# Side-chain requirements of a minibinder against a bacterial cell wall-binding protein

The surface covered by the binder was an exposed β-strand of a bacterial cell wall-binding protein, together with a neighbouring strand and nearby loops. Every structure and outcome described here was computed, not measured.

Target sequence: MSNTAFAAGWQKDNTGWWWQNDNGSYPSNTWQWVDGNHDGVSECYYFDGNGYMLANTTTPDGYVVNADGAWVVSGTVQTKAAEAQTATENQEQSSVDIYGNYVNPYGEVITLTNENGALILRYYEDKGGEMEILASAMQKVNDTTYQSTTYEAVNIKFTNNTTFTFYDGIVYTKQ

Starting binder, 65 residues: QNLTILYLIKIEDAKGNIIEVDFISEDLNLKDALEEFLQEYPAEANQKITISKKEELPKGLAAAQ

A model of the two together, with the target as the first chain:
């Protein structure tokens, strides 16, 4: 006798929330679009290696999630029409290592680090007799673009795994 | 060559408030002094750190005469 199939749904235990698919599996180390209330509008959630939803944090791949676990950009919950994009298997995300020092043709440096799960951008500026470093938490907007959570103008847009364009138009290359 | 340089460090929060002011002495130029400071005290998210030179001192501080 096979196990009884259940409808997909949110599950909670003492550790946290997780999503159980119709076949009993659950997403792990991945994002999943979920229409949990079946209204045709999905939000995107990240599930850790044990299948638990992350909330109030920056995910390992650099996106920000709110208190409900939903992906946000500048505080706005991202949504998708229809019940479309369910990640149905446990996939380990291939992490591209974007952390490190990036230099422009003028010798100026931007440093990207992972600090407690958050991507921190540090920008160095020589101001003639003083040096200044600005540090900003960053959030991922799409596969190539990170936006400062604090400084509205500040963003980086990757053209490949080792090269990005800073918001001033100058190209930085990983050392 | 064996100069000790007094640097002023200011740390500002995201709103521009000064939350820390320190003086440090280093045998390093401005850029290298900042880099060494940041290895121990990285700028926290949404902070700005400024370092500027205040004076050059002979090694071992001449003012202790």
């Amino acid at each position: 006798m096979s196990n009884t199939a259940f409808a997909a749904g949110w599950q909670k235990d003492n550790t946290g929330w997780w999503w159980q698919n119709d076949n009993g599996s659950y997403p792990s180390n991945t994002w999943q679009w979920v229409d949990g209330n079946h209204d045709g509008v999905s939000e995107c959630y990240y599930f850790d290696g044990n299948g638990y939803m992350l909330a109030n944090t920056t995910t390992p791949d650099g996106y920000v999630v709110n208190a409900d676990g939903a992906w946000v950009v500048s505080g706005t919950v991202q949504t998708k029409a229809a019940e479309a994009q369910t990640a149905t298997e446990n996939q380990e995300q291939s992490s591209v290592d974007i952390y490190g020092n990036y230099v422009n043709p003028y010798g100026e440096v931007i440093t990207l680090t992972n600090e407690n799960g958050a991507l921190i951008l540090r920008y160095y500026e020589d101001k003639g007799g003083e040096m200044e470093i600005l540090a900003s938490a960053m959030q991922k907007v799409n596969d190539t673009t990170y936006q400062s959570t604090t400084y509205e103008a500040v963003n980086i847009k990757f053209t490949n795994n080792t090269t990005f364009t800073f918001y001033d138009g100058i190209v930085y290359t990983k050392q | 060559q064996n100069l000790t340089i007094l640097y002023l460090i200011k740390i500002e929060d995201a709103k521009g408030n000064i939350i820390e002011v320190d003086f440090i002495s280093e045998d390093l130029n401005l850029k290298d002094a900042l880099e060494e400071f940041l290895q121990e005290y990285p700028a926290e998210a949404n902070q700005k750190i400024t370092i500027s030179k205040k004076e050059e001192l002979p090694k071992g501080l001449a003012a202790a005469q």

In the starting model, the binder's third strand paired with the target's backbone at Met131, Ile133 and Ala135, while its first helix lay over Tyr124, Met131 and Ile133. Each candidate was made from, and compared with, the best design so far, termed the template.

## 1. N29D and N46R

Swapping in N29D and N46R gave a far weaker predicted binder, with no reliable pose. Binder loop residue Asn29 had made no lasting contact, whereas Asn46, on the third strand, had hydrogen-bonded to the target's Ala135, Ala137 and Thr150. Arginine may have been too long for that site.

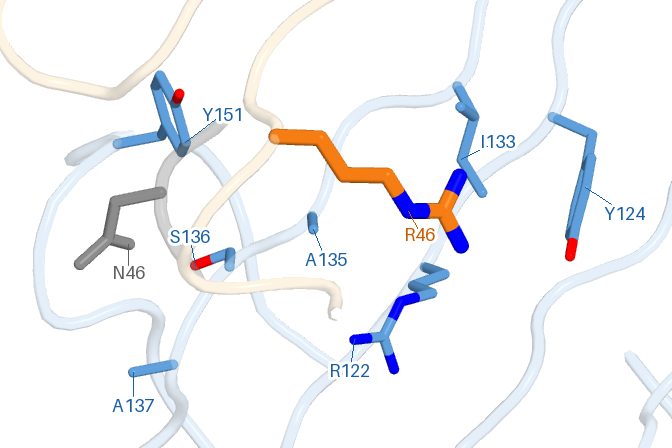
N46R overlaid on the template's pose near target Ala135 and Ala137, with the old side chain gray, the new one orange and target residues blue. Each close-up shows one of several predicted models, with close polar atoms joined by dashes; some don't hold up in repeat predictions, and the text doesn't count them.

## 2. L38V and I49V

Carrying L38V and I49V, the modelled complex appeared far more stable, and this candidate became the template. On the binder's helix, Leu38 had rested against target Tyr124 and Ile133, which Val38 only grazed. On the strand, Val49 kept isoleucine's backbone pairing and packing with Ile133.

Binder Lys31 now reached Tyr124 and Met131, and Leu34 reached Tyr124, although Leu30 left Met131 and Ser52 loosened from Glu130. Together, the smaller side chains may have let the helix settle onto the tyrosine.

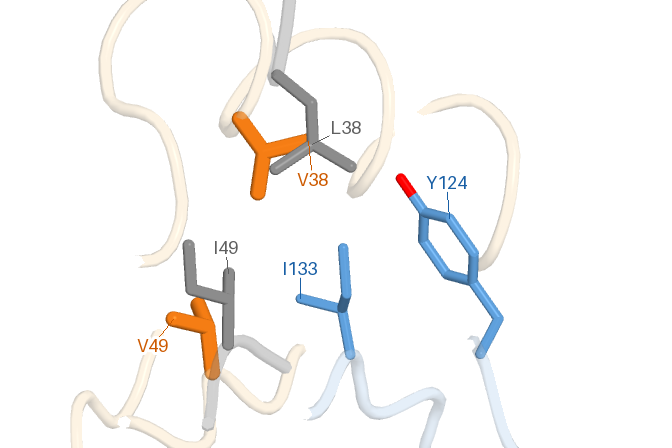
L38V and I49V beside target Tyr124 and Ile133.

## 3. E35Q and Q47L

The E35Q and Q47L variant sharply reduced predicted affinity and could not be placed with confidence. Binder helix residue Glu35 had leaned on target Tyr124, and Gln47 had paired with Ala135 through its backbone. Leucine can form the same backbone bond, so the contacts offered no clear explanation.

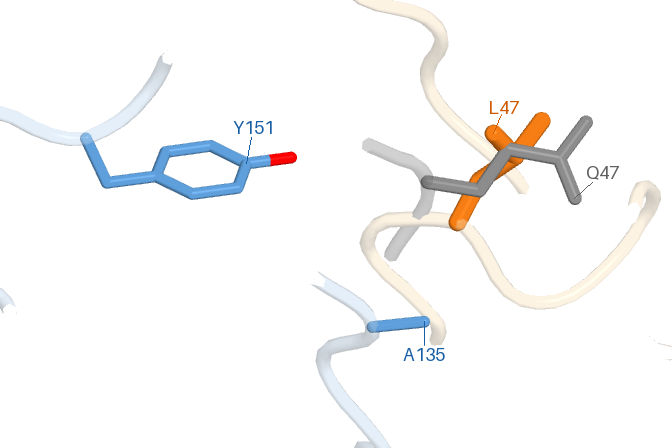
Q47L overlaid on the template's pose near target Ala135 and Tyr151.

## 4. N46R and Q47L

With N46R and Q47L, the complex was predicted to form far less readily, and its pose was uncertain. Both binder residues had paired with target Ala135, and the template's Asn46 also bonded to Ala137, Thr150 and Tyr151. Bulkier or greasier side chains may have disturbed this polar end of the strand.

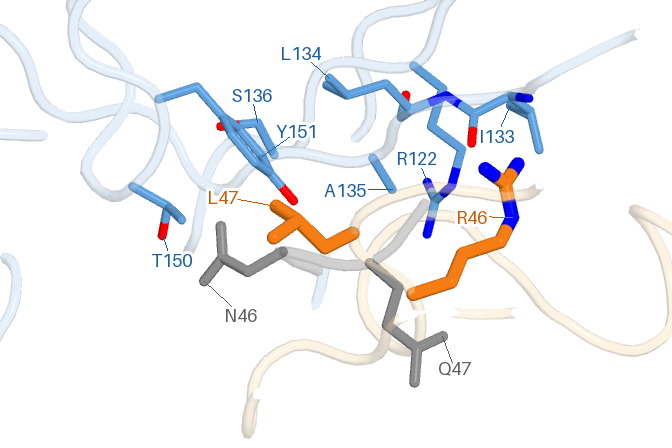
N46R and Q47L overlaid on the template's pose near target Ala135 and Thr150.

## 5. E35Q, N46R and Q47L

Combining E35Q, N46R and Q47L seemed to hurt predicted binding severely, again leaving no dependable pose. Neutralising the binder's Glu35, beside target Tyr124, thus failed to rescue the strand edits at Ala135.

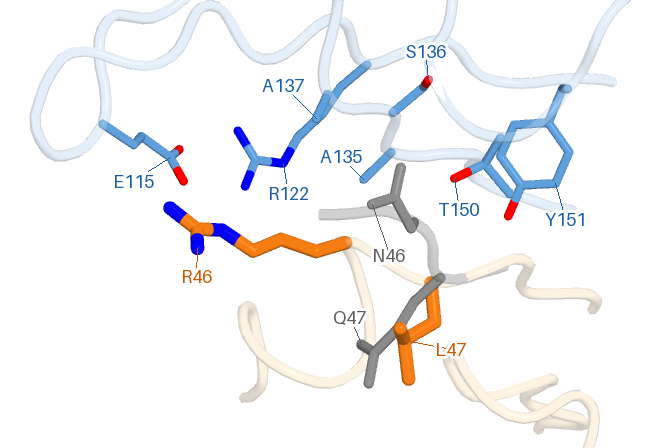
N46R and Q47L overlaid on the template's pose near target Ala135, Ala137 and Thr150.

## 6. E35D and N46M

Introducing E35D and N46M left a much weaker predicted binder, without a settled pose. Aspartate shortened the binder side chain that had reached target Tyr124, while methionine lacked asparagine's amide for hydrogen bonding near Ala137 and Thr150. Either could have been responsible.

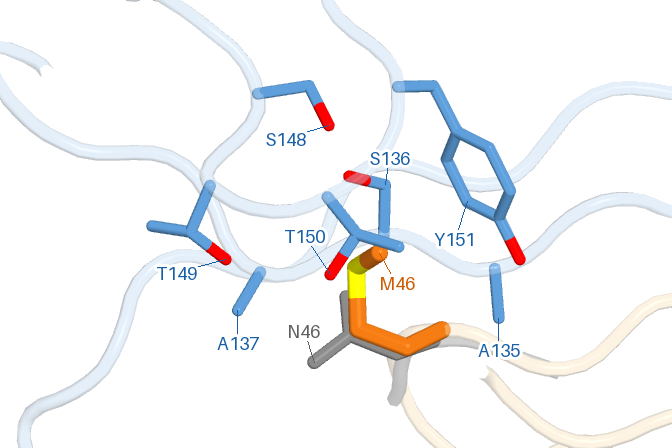
N46M overlaid on the template's pose near target Ala137 and Thr150.

## 7. K31E and K48V

Bearing K31E and K48V, the modelled complex appeared far less stable. Val48 preserved lysine's packing on target Glu132, Leu134 and Tyr151. Glu31 kept Met131 but lost Tyr124, as did binder Leu34 and Glu35, and Leu34 also left Glu132. The damage may therefore have lain in the helix, where a long cationic side chain had suited the aromatic ring.

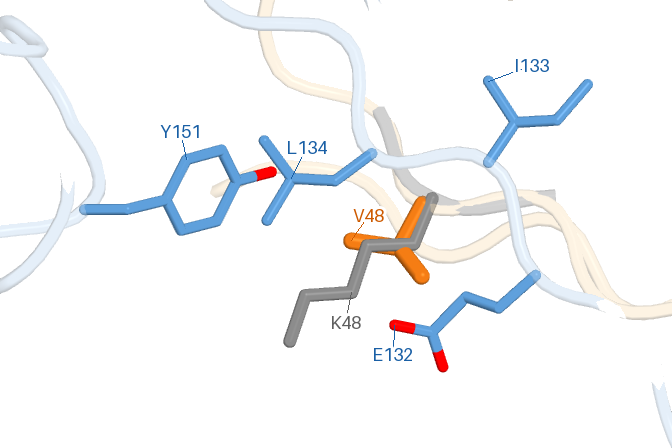
K48V beside target Glu132, Leu134 and Tyr151.

## 8. E35L, N46V and S52A

The E35L, N46V and S52A variant greatly lowered predicted affinity and had no trustworthy pose. Binder Ser52 had only brushed target Gly129 and Glu130. Valine's inability to offer side-chain hydrogen bonds near Thr150 seemed a likelier cause, although Glu35's contact with Tyr124 was also at stake.

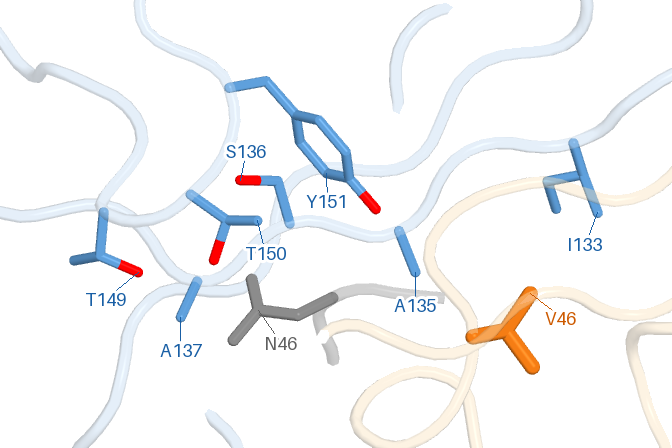
N46V overlaid on the template's pose near target Ala137 and Thr150.

## 9. L34H and E44I

Given L34H and E44I, the complex was expected to form much less readily, and no convincing pose emerged. Binder loop residue Glu44 had scarcely met target Arg122 and Ala135, but Leu34 had nestled among Tyr124, Met131, Glu132 and Ile133. A polar ring probably suited that largely hydrophobic patch poorly.

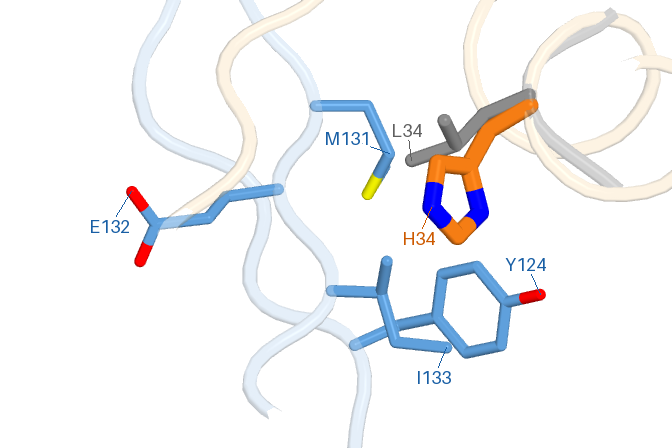
L34H overlaid on the template's pose among target Tyr124, Met131 and Ile133.

## 10. A43E and N46Q

A43E with N46Q seemed to harm predicted binding greatly, leaving the pose unresolved. Binder loop residue Ala43 had lain against target Ile133, with its backbone bonded to Arg122. Glutamate may have crowded that spot, while glutamine may have carried the amide at position 46 beyond its partners.

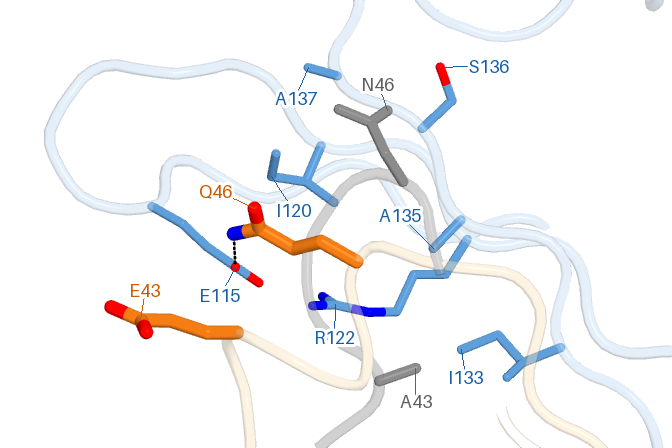
A43E and N46Q near target Arg122, Ile133 and Ala137.

## 11. V38I and Q47K

Substituting V38I and Q47K produced a far weaker predicted binder that lacked a reliable pose. Isoleucine added bulk where binder Val38 had skimmed target Tyr124 and Ile133, possibly crowding the helix. Gln47 had contributed only backbone pairing with Ala135, leaving the role of lysine unclear.

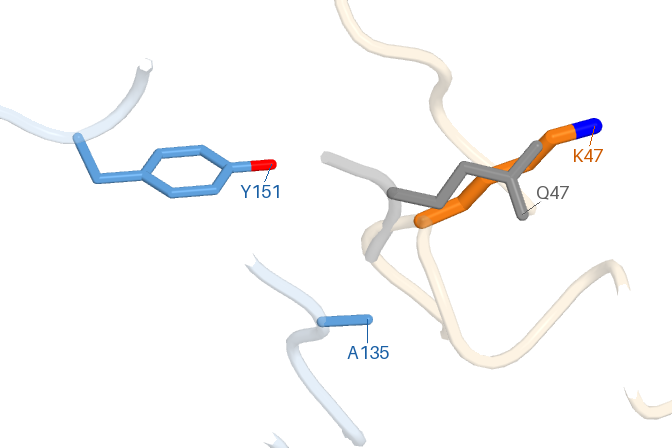
Q47K overlaid on the template's pose near target Ala135 and Tyr151.

## 12. E35Q, V38L and E44Y

With E35Q, V38L and E44Y, the modelled complex appeared much less stable and its arrangement was uncertain. The edits altered both binder residues 35 and 38 over target Tyr124 and put a large ring in the loop near Arg122. Leu38 had been compatible with the starting pose, so its return alone seemed an incomplete explanation.

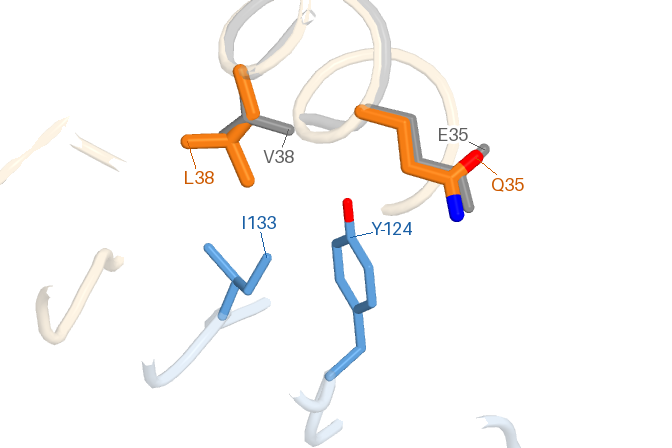
E35Q and V38L overlaid on the template's pose near target Tyr124 and Ile133.

## 13. L3F, N46D and A63K

The L3F, N46D and A63K variant enhanced predicted affinity and became the template. Binder positions 3, in the first strand, and 63, in a loop, made no persistent target contact before or after. Asp46 retained asparagine's hydrogen bonds to target Ala135, Ala137, Thr150 and Tyr151. A carboxylate of the same reach may have accepted hydrogen bonds more strongly, but the unchanged contacts could not assign the gain to any one edit.

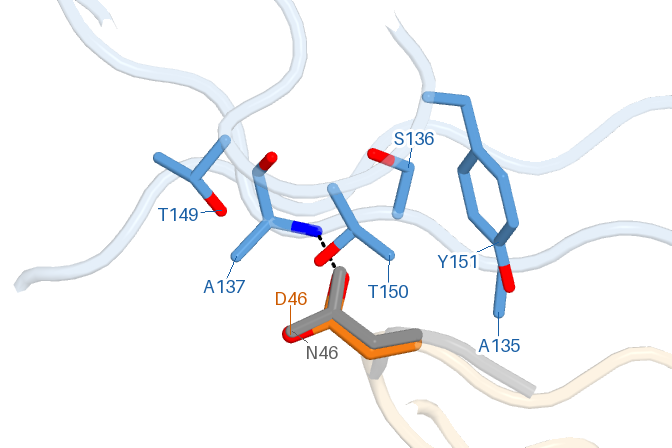
N46D beside target Ala135, Ala137, Thr150 and Tyr151.

## 14. A45Q, K48R and V49L

After A45Q, K48R and V49L, the complex was predicted to form far less readily. Binder loop residue Gln45 packed on target Ala137, which alanine had only grazed, and Leu49 kept valine's contacts with Ile133. Arg48 formed a salt bridge with Glu132 and escaped lysine's proximity to the like-charged Lys127, but gave up Leu134 and Tyr151. Binder Thr50 also lost its hydrogen bond to Glu132. These losses may have outweighed the new charge pair.

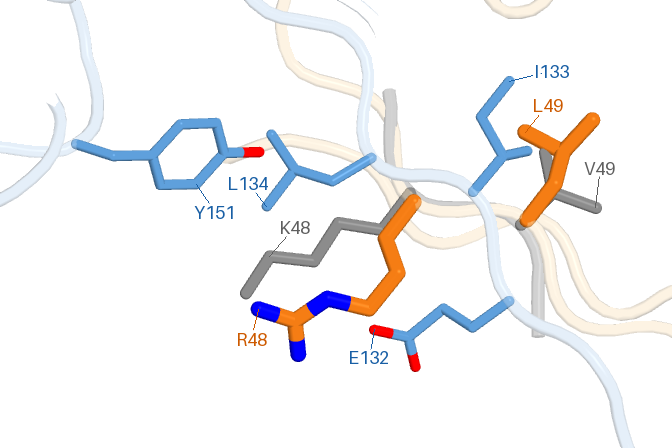
K48R and V49L beside target Glu132, Ile133, Leu134 and Tyr151.

## 15. A43Q and D46G

A43Q with D46G seemed to hurt predicted binding badly. Binder Gln43 kept alanine's contacts, adding a hydrogen bond to target Ile133 and packing on Ala135. Gly46 retained backbone bonds to Ala135 and Tyr151 but lost Ala137 and Thr150. Binder Lys31, Leu34 and Glu35 all left Tyr124 as Leu30 met Met131, suggesting that the helix had shifted as well.

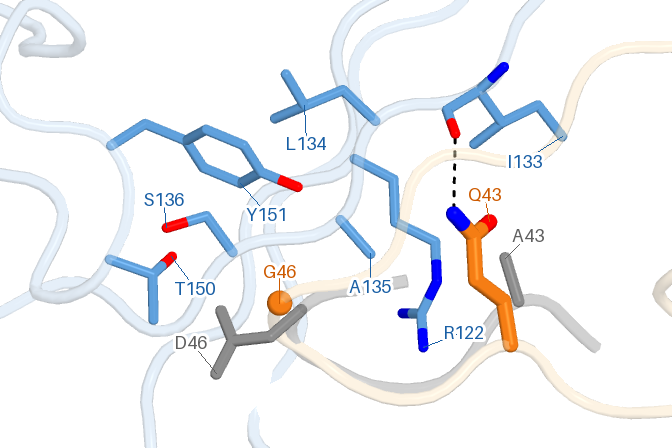
A43Q and D46G near target Arg122, Ile133, Ala135 and Thr150.

## 16. E44Q and I51F

Swapping in E44Q and I51F gave a much weaker predicted binder. Binder position 44 remained marginal, while Phe51, on the third strand, kept its backbone pairing with target Met131 but lost isoleucine's packing there. Lys31 and Leu34 left Tyr124, and Leu34 also left Glu132. The ring may have displaced the helix, a cost that new Leu30 packing on Met131 and a Lys48 salt bridge to Glu132 did not offset.

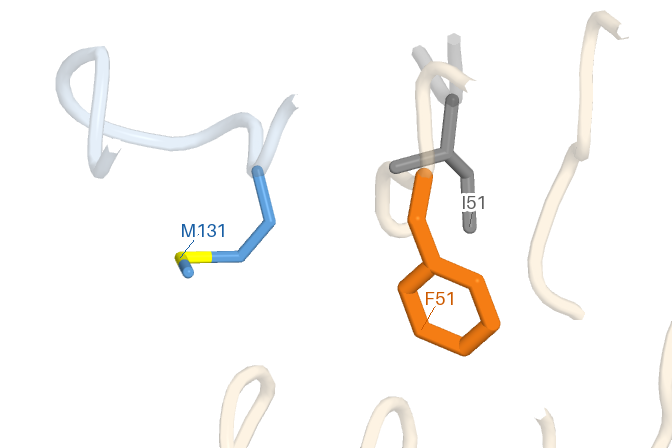
I51F beside target Met131.

## 17. L8S, K31R and I51L

Carrying L8S, K31R and I51L, the modelled complex appeared about as stable as the template, which was retained. Binder position 8 stayed clear of the target, and Arg31 reproduced lysine's packing on target Tyr124 and Met131. Leu51, like phenylalanine, kept only the backbone pairing with Met131, suggesting that side-chain packing there mattered less than leaving the helix undisturbed.

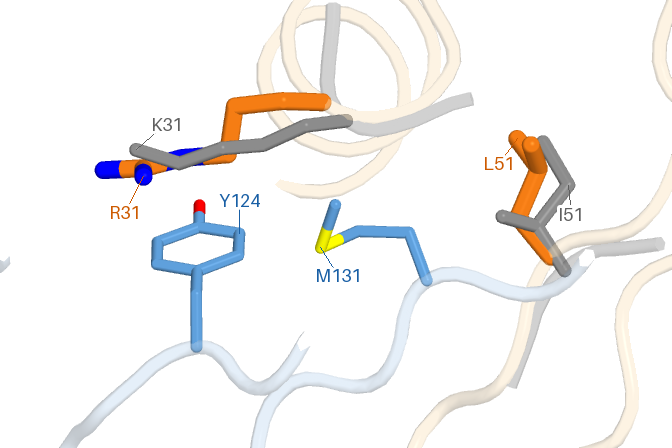
K31R and I51L beside target Tyr124 and Met131.

## 18. E35D, D46E and V49F

The E35D, D46E and V49F variant steeply reduced predicted affinity and yielded no credible pose. It shortened the binder's reach towards target Tyr124, lengthened the acid near Thr150 and put a ring where valine had met Ile133. Each was a plausible misfit, and conserving the charges was evidently insufficient.

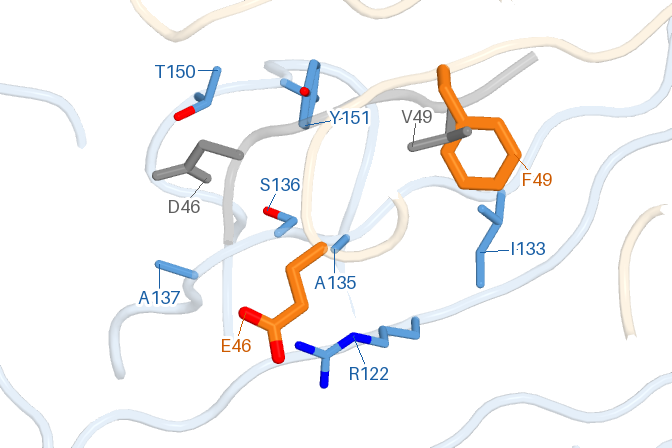
D46E and V49F overlaid on the template's pose near target Ile133, Ala137 and Thr150.

## 19. V38L and T50Y

With V38L and T50Y, the complex was expected to form far less readily. Binder Leu38 regained firm contact with target Tyr124 and Ile133, but Ala43 lost Ile133. Tyr50 packed on Glu130 and Glu132 without threonine's hydrogen bond to the latter, and Lys48 was no longer near Lys127. Added bulk may have cost the better-fitting contacts.

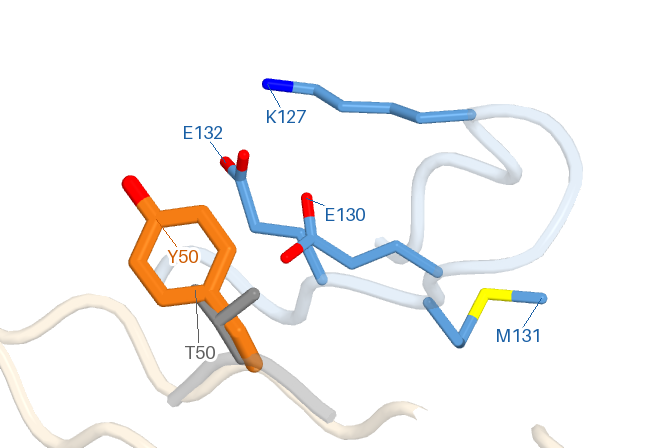
T50Y near target Lys127, Glu130 and Glu132.

## The preferred design and the target's requirements

Candidate 13 was best overall, carrying L3F, L38V, N46D, I49V and A63K. Its predicted binding far surpassed that of the starting design, and its interface was modelled with confidence.

Final sequence: QNFTILYLIKIEDAKGNIIEVDFISEDLNLKDALEEFVQEYPAEADQKVTISKKEELPKGLAKAQ

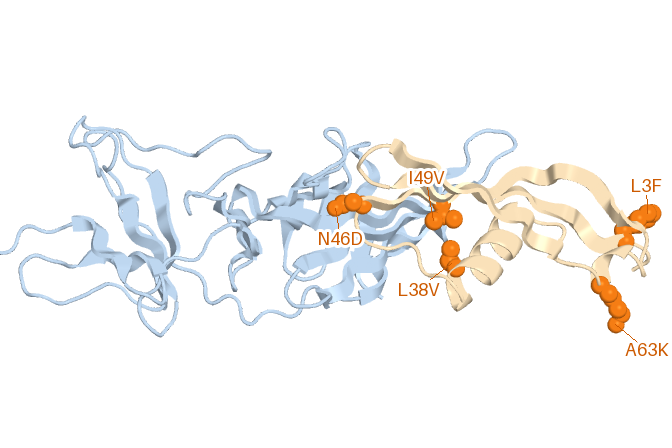
The whole final complex, with the target pale blue, the binder pale orange and side chains differing from the start as orange spheres.

Because edits always came in groups, preferences at single positions remained inferences. The predictions favored a binder strand whose residues 46, 47, 49 and 51 paired with the target's Ala135, Ile133 and Met131. Position 46 suited a short polar side chain, aspartate or asparagine, directed at Ala137 and Thr150. The best design also had Gln47, Lys48 along Leu134 and Tyr151, Thr50 bonded to Glu132, and isoleucine at 51, where leucine seemed tolerated.

On the binder's helix, the predictions favored lysine or arginine at 31, hydrophobic Leu34 and Glu35, all against target Tyr124, with small residues nearby: Val38, Ala43 and Val49. They disfavored candidates with long, nonpolar or absent side chains at 46, aromatic rings at 49 to 51, or a helix drawn away from Tyr124, even when new contacts formed elsewhere.